The most distinctive feature of this binding site is a single aspartate on a target helix. The antibody's heavy chain approaches it with a lysine, a tyrosine and an arginine at once, and other acidic residues lie close by. The target is a hemerythrin-like domain-containing protein from Candidatus Falkowbacteria, and the sequence shown may be one domain of it. Every structure and every binding effect described here is computed; none has been measured.

Target sequence: MPLLEWKDDYSVGVEEFDRQHKKMFGLINGLHDKMREKIMDKNDLEKLLAELSAYAEEHLKTEEKYFALYDYPQKEAHAKTHDTYREKIRDFMAAEQDHFASFEIMDFLEDWWLGHVITMDKAYEPFFKEKIKP

Starting antibody, heavy and light variable domains: VH: EVQLVESGGGLVQPGGSLRLSCAASGFPDPGGKTHWVRQAPGKGLEWVAGIYPGGSGTYYADSVKGRFTISADTSKNTAYLQMNSLRAEDTAVYYCARRNYGGPEFQYYWGQGTLVTVSS VL: DIQMTQSPSSLSASVGDRVTITCRASQDNYYRFAWYQQKPGKAPKLLISWAFRLQSGVPSRFSGSGSGTDFTLTISSLQPEDFATYYCQQRFFSLWTFGQGTKVEIK

Antibody residues are numbered sequentially along each chain. The aspartate is target D111. In the starting model, heavy K33 and R99 form salt bridges to it and heavy Y52 hydrogen-bonds to it, while R99 also reaches target D107. Heavy E105, itself acidic, sits close to D107. The light chain covers a neighbouring patch: W50 and F52 lie against target F100, W50 also meets F103, and R53 pairs with D98 and E104. Light F93 rests on target L3, near the start of the chain.

### Step 1: heavy P104→A / light W50→I / light F93→K

Binding of this antibody to the target, given heavy P104→A / light W50→I / light F93→K, is predicted to rise, and all three edits are carried forward. In CDR-H3, P104 only grazes E104, and A104 only grazes K88. In CDR-L2, I50 keeps W50's contact with F100, F103 and E104 but gives up D107 and a hydrogen bond to E104. In CDR-L3, F93 leaves L3, and K93 hovers near M1, P2, L3 and E110. The pose also shifts, moving heavy E105 away from D107; relief of that like-charge repulsion may contribute to the gain.

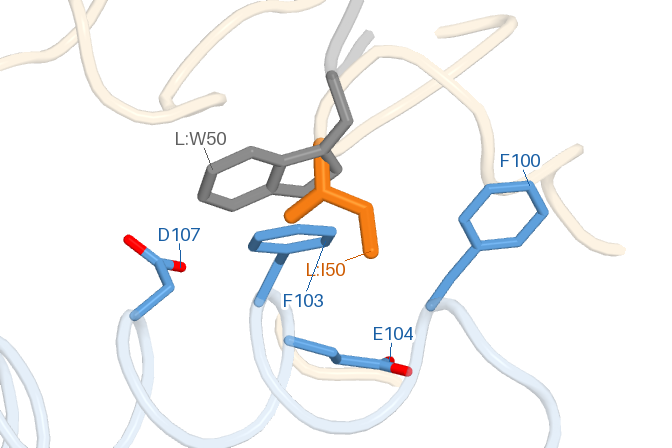
Close-up of light W50→I, with the old side chain in gray, the new one in orange and target residues F100, F103, E104 and D107 in blue. Dashes in these pictures mark polar contacts in a single prediction; the text counts only contacts that most of the models share.

### Step 2: heavy G54→L / light R53→Y

The target is next paired with the heavy G54→L / light R53→Y variant, which is predicted to associate far less readily than the running best; neither edit is kept. In the running best, G54 in CDR-H2 skims T119, while R53 in CDR-L2 holds salt bridges to D98 and E104. The variant's own pose is too uncertain to read new contacts from. Tyrosine carries no positive charge, so the loss of both salt bridges is a likely part of the cost, though L54 may share it.

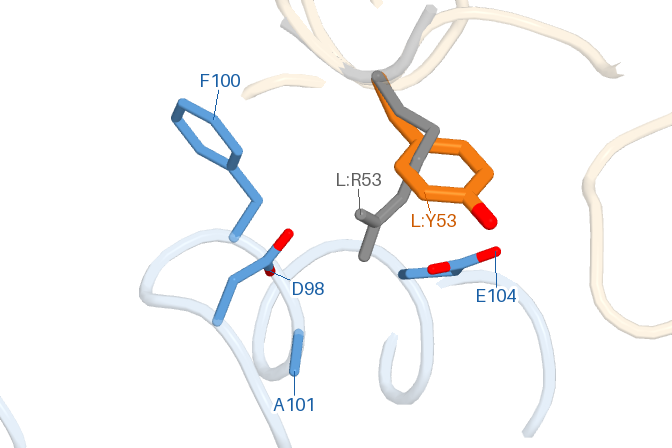
Close-up of light R53→Y, the variant laid onto the earlier design's pose, with target residues D98, F100, A101 and E104.

### Step 3: heavy Y52→I / light R32→Q

For heavy Y52→I / light R32→Q, the modelled binding is greatly weakened relative to the running best, which stands unchanged. Y52, in CDR-H2, hydrogen-bonds to D111 and lies over L114, G115 and I118. R32, in CDR-L1, forms a salt bridge with E110. Again the variant's placement is too uncertain to describe replacement contacts. Isoleucine cannot hydrogen-bond through its side chain and glutamine is uncharged, so both edits plausibly remove polar anchors; their shares cannot be separated.

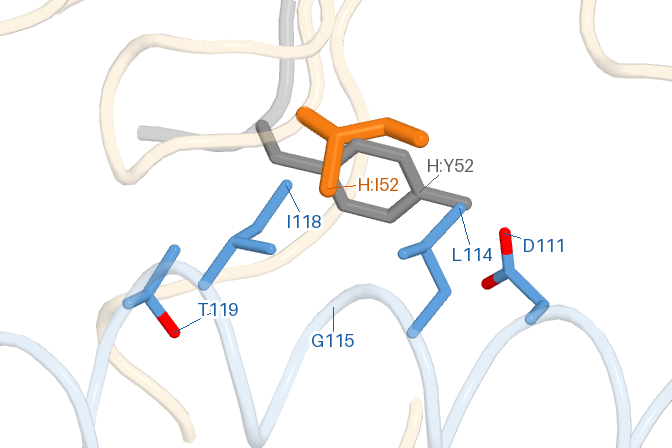
Close-up of heavy Y52→I, the variant laid onto the earlier design's pose, with target residues D111, L114, G115, I118 and T119.

### Step 4: heavy P53→K / heavy G54→N

Binding to the target, given heavy P53→K / heavy G54→N, is predicted to drop sharply, and the edits are set aside. Both positions sit in CDR-H2 at the fringe of T119. K53 finds no lasting partner on the target, whereas N54 gains a hydrogen bond to T119 and rests against it. Elsewhere, heavy Y101 loses W112 and light I50 loses E104. These losses may matter, but the contacts do not fully explain so large a fall.

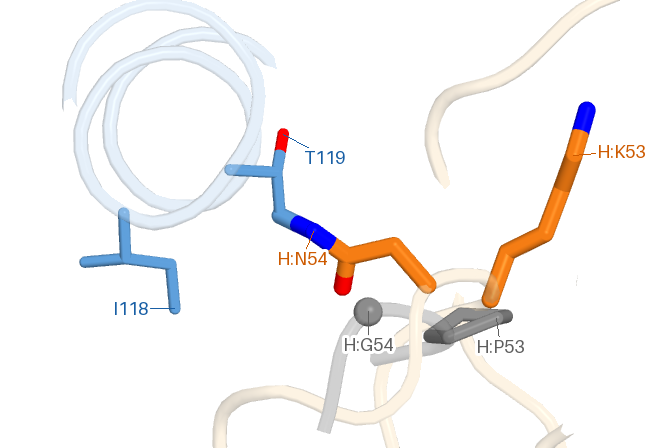
Close-up of heavy P53→K / heavy G54→N, the old binder laid onto the new pose, with target residues I118 and T119.

### Step 5: heavy F106→Y / light I50→L

The target is now bound by the heavy F106→Y / light I50→L variant, which is predicted to associate less readily than the running best, so neither edit is kept. In CDR-H3, F106 touches K88, D107 and F108. Y106 exchanges K88 and F108 for E104, stays on D107, and hydrogen-bonds to the backbone of F103 and E104. In CDR-L2, L50 keeps F103 and E104 but loses F100. Heavy S56 also gains I118. The new hydrogen bonds would suggest a benefit, and the contacts do not settle why the prediction falls.

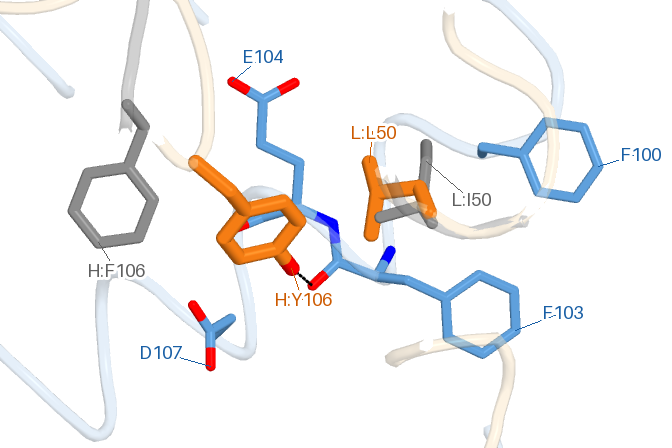
Close-up of heavy F106→Y / light I50→L, the old binder laid onto the new pose, with target residues F100, F103, E104 and D107.

### Step 6: heavy A104→Y / heavy E105→R

With heavy A104→Y / heavy E105→R, predicted binding is improved relative to the running best, and both edits are carried forward. These neighbours in CDR-H3 previously did little more than brush K88. Y104 now spreads over D91, F92 and A95, and its backbone hydrogen-bonds to K88. R105 lies against E104 and forms a salt bridge with it. Heavy Y52 also comes to rest on D111, and light R91 pairs with D107. Replacing an acid with a base beside acidic E104 probably helps, although Y104 arrives in the same step.

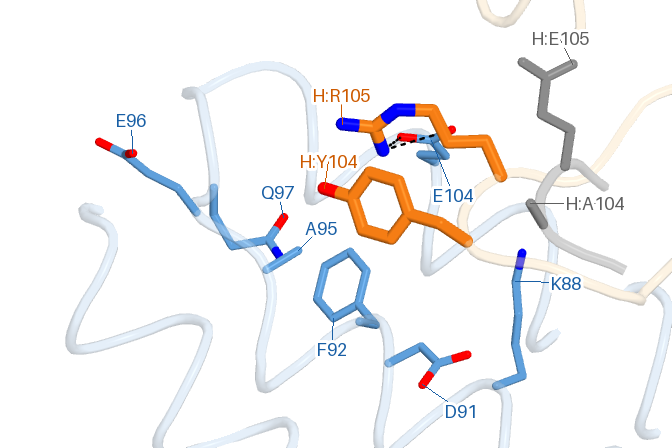
Close-up of heavy A104→Y / heavy E105→R, with target residues K88, D91, F92, A95, E96, Q97 and E104.

### Step 7: heavy R105→Q / light R32→Q

Binding to the target, given heavy R105→Q / light R32→Q, is predicted to drop steeply, and the running best keeps both arginines. R105 loses its salt bridge to E104, and Q105 makes no lasting contact. In CDR-L1, R32 had bridged D107 and E110 and hydrogen-bonded to the backbone of M106; Q32 only skirts D107. Heavy Y52 also lets go of D111, and Y104 of A95. Neutral glutamine cannot form a salt bridge, which probably accounts for much of the loss, though not for how it divides between the two sites.

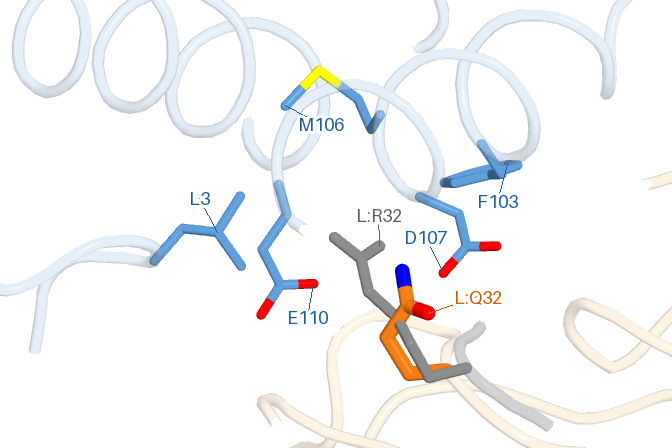
Close-up of light R32→Q, with target residues L3, F103, M106, D107 and E110.

### Step 8: heavy D29→E / light Y30→D / light F92→W

The target is presented with the heavy D29→E / light Y30→D / light F92→W variant, which is predicted to associate less readily than the running best; none of the edits is kept. In CDR-H1, D29 just reaches T84, while E29 meets T81 and hydrogen-bonds to W112. In CDR-L1, Y30 covers H32 and R36; D30 retains only a hydrogen bond to H32. In CDR-L3, F92 leaves L3, and W92 finds no stable replacement. Light I50 and F52 also lose F103. Aspartate is much smaller than tyrosine, so lost surface at position 30 may contribute.

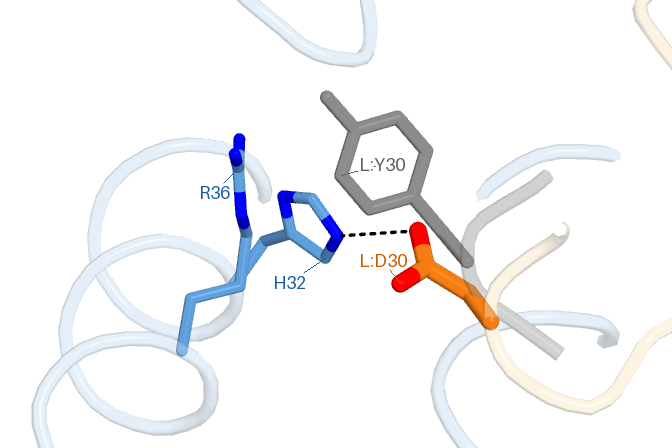
Close-up of light Y30→D, with target residues H32 and R36.

### Step 9: heavy F106→H / light R91→W

For heavy F106→H / light R91→W, the modelled binding is improved relative to the running best, and both edits are carried forward. In CDR-H3, F106 gives up F108, and H106 comes only loosely near D107. In CDR-L3, R91's salt bridge with D107 is replaced by W91's hydrogen bond to, and broad contact with, the same residue. Heavy Y104 moves onto F108 but loses A95 and its backbone hydrogen bond to K88, and G103 loses its own backbone bond there. Tryptophan's large surface may offset the missing charge, but the pair is not separated.

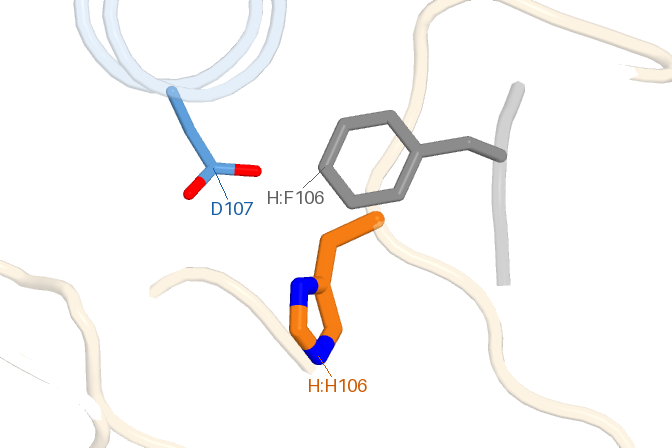
Close-up of heavy F106→H, the old binder laid onto the new pose, with target residue D107.

### Step 10: heavy G57→Y / light I50→W

Binding to the target, given heavy G57→Y / light I50→W, is predicted to drop sharply, so the edits are dropped. In CDR-H2, G57 only grazes I118, whereas Y57 settles on Y10 and I118. In CDR-L2, W50 keeps F103 and exchanges E104 for D107. Heavy H106 gains hydrogen bonds, from its backbone to E104 and to D107. Against this, Y52 loses its hydrogen bond to D111, R99 its packing there, and R105 its salt bridge to E104. The bulkier side chains may disturb these anchors.

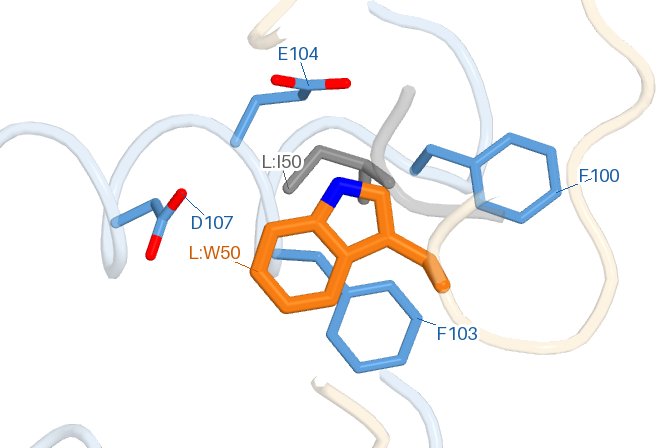
Close-up of light I50→W, with target residues F100, F103, E104 and D107.

### Step 11: heavy G31→Y / heavy G57→Y / heavy R99→K

The target is then bound by the heavy G31→Y / heavy G57→Y / heavy R99→K variant, which is predicted to associate less readily than the running best, and that design stays in place. In CDR-H1, G31 has no settled contact, but Y31 reaches T119 and M120. Y57 touches D9, Y10 and I118 and hydrogen-bonds to D9, including its backbone. In CDR-H3, K99 keeps the salt bridge to D111 but loses the one to D107, and Y52 no longer rests on D111. The lost salt bridge may outweigh the added tyrosine contacts.

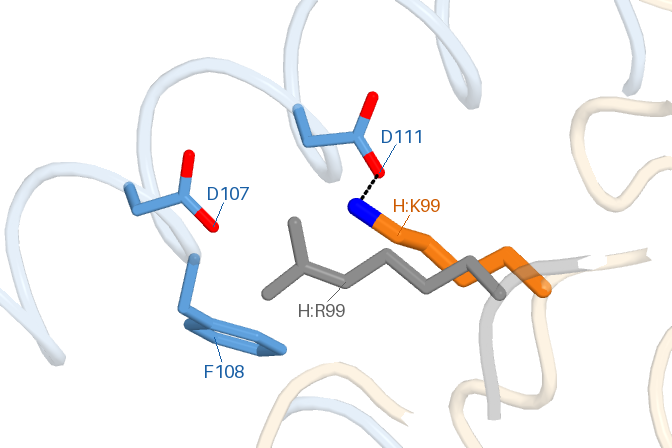
Close-up of heavy R99→K, with target residues D107, F108 and D111.

### Step 12: light F52→Y / light R53→E / light K93→R

With light F52→Y / light R53→E / light K93→R, predicted binding is weakened relative to the running best, and no edit is kept. In CDR-L2, Y52 stays on F100, but R53's salt bridges to D98 and E104 disappear, leaving E53 at the edge of F100. In CDR-L3, R93 keeps K93's hydrogen bond to the backbone of P2 and adds M1 and a salt bridge to E5. The pose shifts: heavy K33 and P53 reach D111 and S56 reaches T119, while Y52 and R99 lose their bonds to D111. Reversing the charge at light 53 is a likely cost in this acidic surrounding.

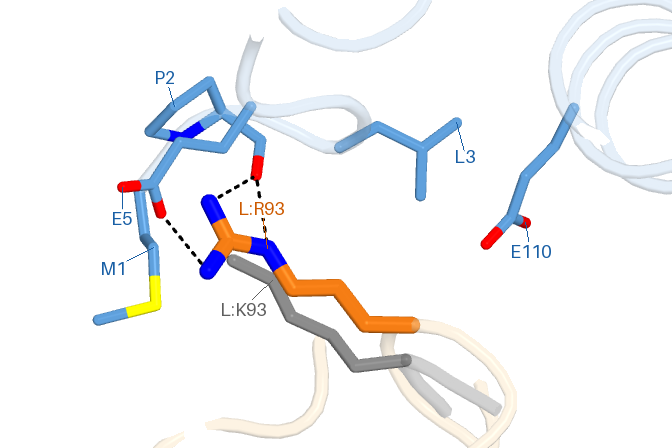
Close-up of light K93→R, with target residues M1, P2, L3, E5 and E110.

### Step 13: light F52→I / light R53→E

Binding to the target, given light F52→I / light R53→E, is predicted to drop heavily, and the running best is retained. I52 still meets F100, but E53 now lies near D98, acid beside acid, in place of two salt bridges. The pose shifts again. Heavy K33 touches D111, R99 pairs with E104 and R105 with D98, yet Y52 and R99 both release D111. Like-charge repulsion at light 53 plausibly contributes.

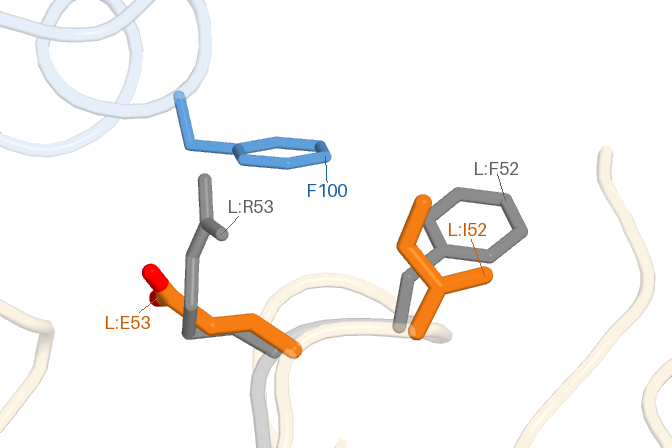
Close-up of light F52→I / light R53→E, the old binder laid onto the new pose, with target residue F100.

### Step 14: heavy Y104→T / light R32→Q

The target is finally bound by the heavy Y104→T / light R32→Q variant, which is predicted to associate far less readily than the running best; neither edit is kept. Y104 had covered D91, F92 and F108, while T104 offers only a backbone hydrogen bond to K88. Q32 replaces R32's salt bridge to E110 with a hydrogen bond. Heavy Y101 gains W112 and H106 a hydrogen bond to D107. Lost aromatic surface and lost charge both fit the fall, and the step cannot apportion them.

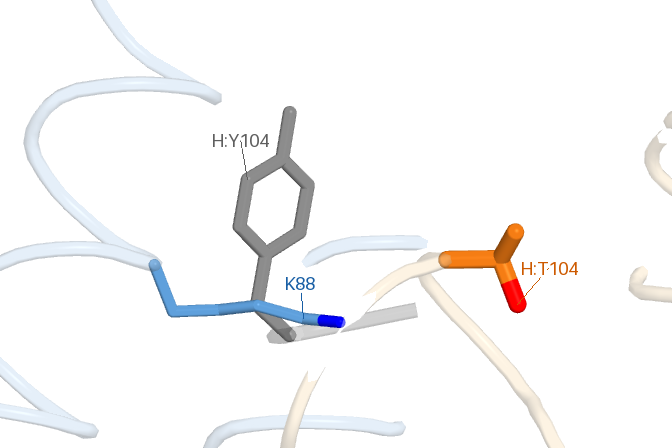
Close-up of heavy Y104→T, the old binder laid onto the new pose, with target residue K88.

### The best design and what the site favors

The overall best is the design reached at step 9, predicted to bind far better than the start. It carries heavy P104→Y / E105→R / F106→H and light W50→I / R91→W / F93→K.

Best design, heavy and light variable domains: VH: EVQLVESGGGLVQPGGSLRLSCAASGFPDPGGKTHWVRQAPGKGLEWVAGIYPGGSGTYYADSVKGRFTISADTSKNTAYLQMNSLRAEDTAVYYCARRNYGGYRHQYYWGQGTLVTVSS VL: DIQMTQSPSSLSASVGDRVTITCRASQDNYYRFAWYQQKPGKAPKLLISIAFRLQSGVPSRFSGSGSGTDFTLTISSLQPEDFATYYCQQWFKSLWTFGQGTKVEIK

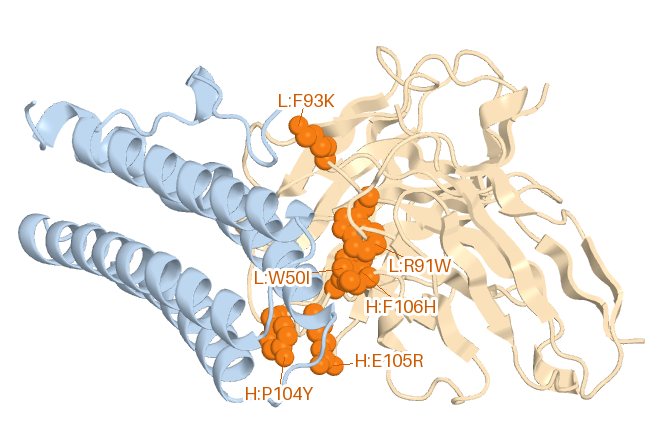
The whole final complex, target in pale blue and binder in pale orange, with the side chains that differ from the start shown as orange spheres.

The predictions favor a binder that answers this acidic surface with well-placed positive charge. Heavy R99 serves D107 and D111, heavy R105 serves E104, light R32 serves E110, and light R53 serves D98 and E104. Every design that replaces one of these arginines is predicted to be worse, though always alongside other edits. Glutamate at light 53 looks especially unsuitable. Charge is not required everywhere: at light 91, tryptophan replaces arginine over D107 in an improving step.

Aromatic side chains appear to suit heavy 52, beside D111 and L114 to I118, and heavy 104, over D91, F92 and F108. Light Y30 probably helps by covering H32 and R36. At light 50, isoleucine accompanies a gain, while leucine and tryptophan accompany losses, so a medium-sized, branched side chain seems the safest choice against F103 and E104. Light F52 holds F100, but its replacements also do, and both came with R53→E, so its own value stays open. Lysine at light 93 is supported only in combination, as is histidine at heavy 106, where tyrosine fared worse for reasons the contacts leave unclear.

What to avoid, on these predictions, is neutral or acidic replacement of the arginines, loss of the tyrosines at heavy 52 and 104, and, more tentatively, larger side chains at heavy G54 and G57. New contacts at those glycines never coincide with a predicted gain, a reminder that extra contact at the rim does not make up for disturbed anchors at the acidic center.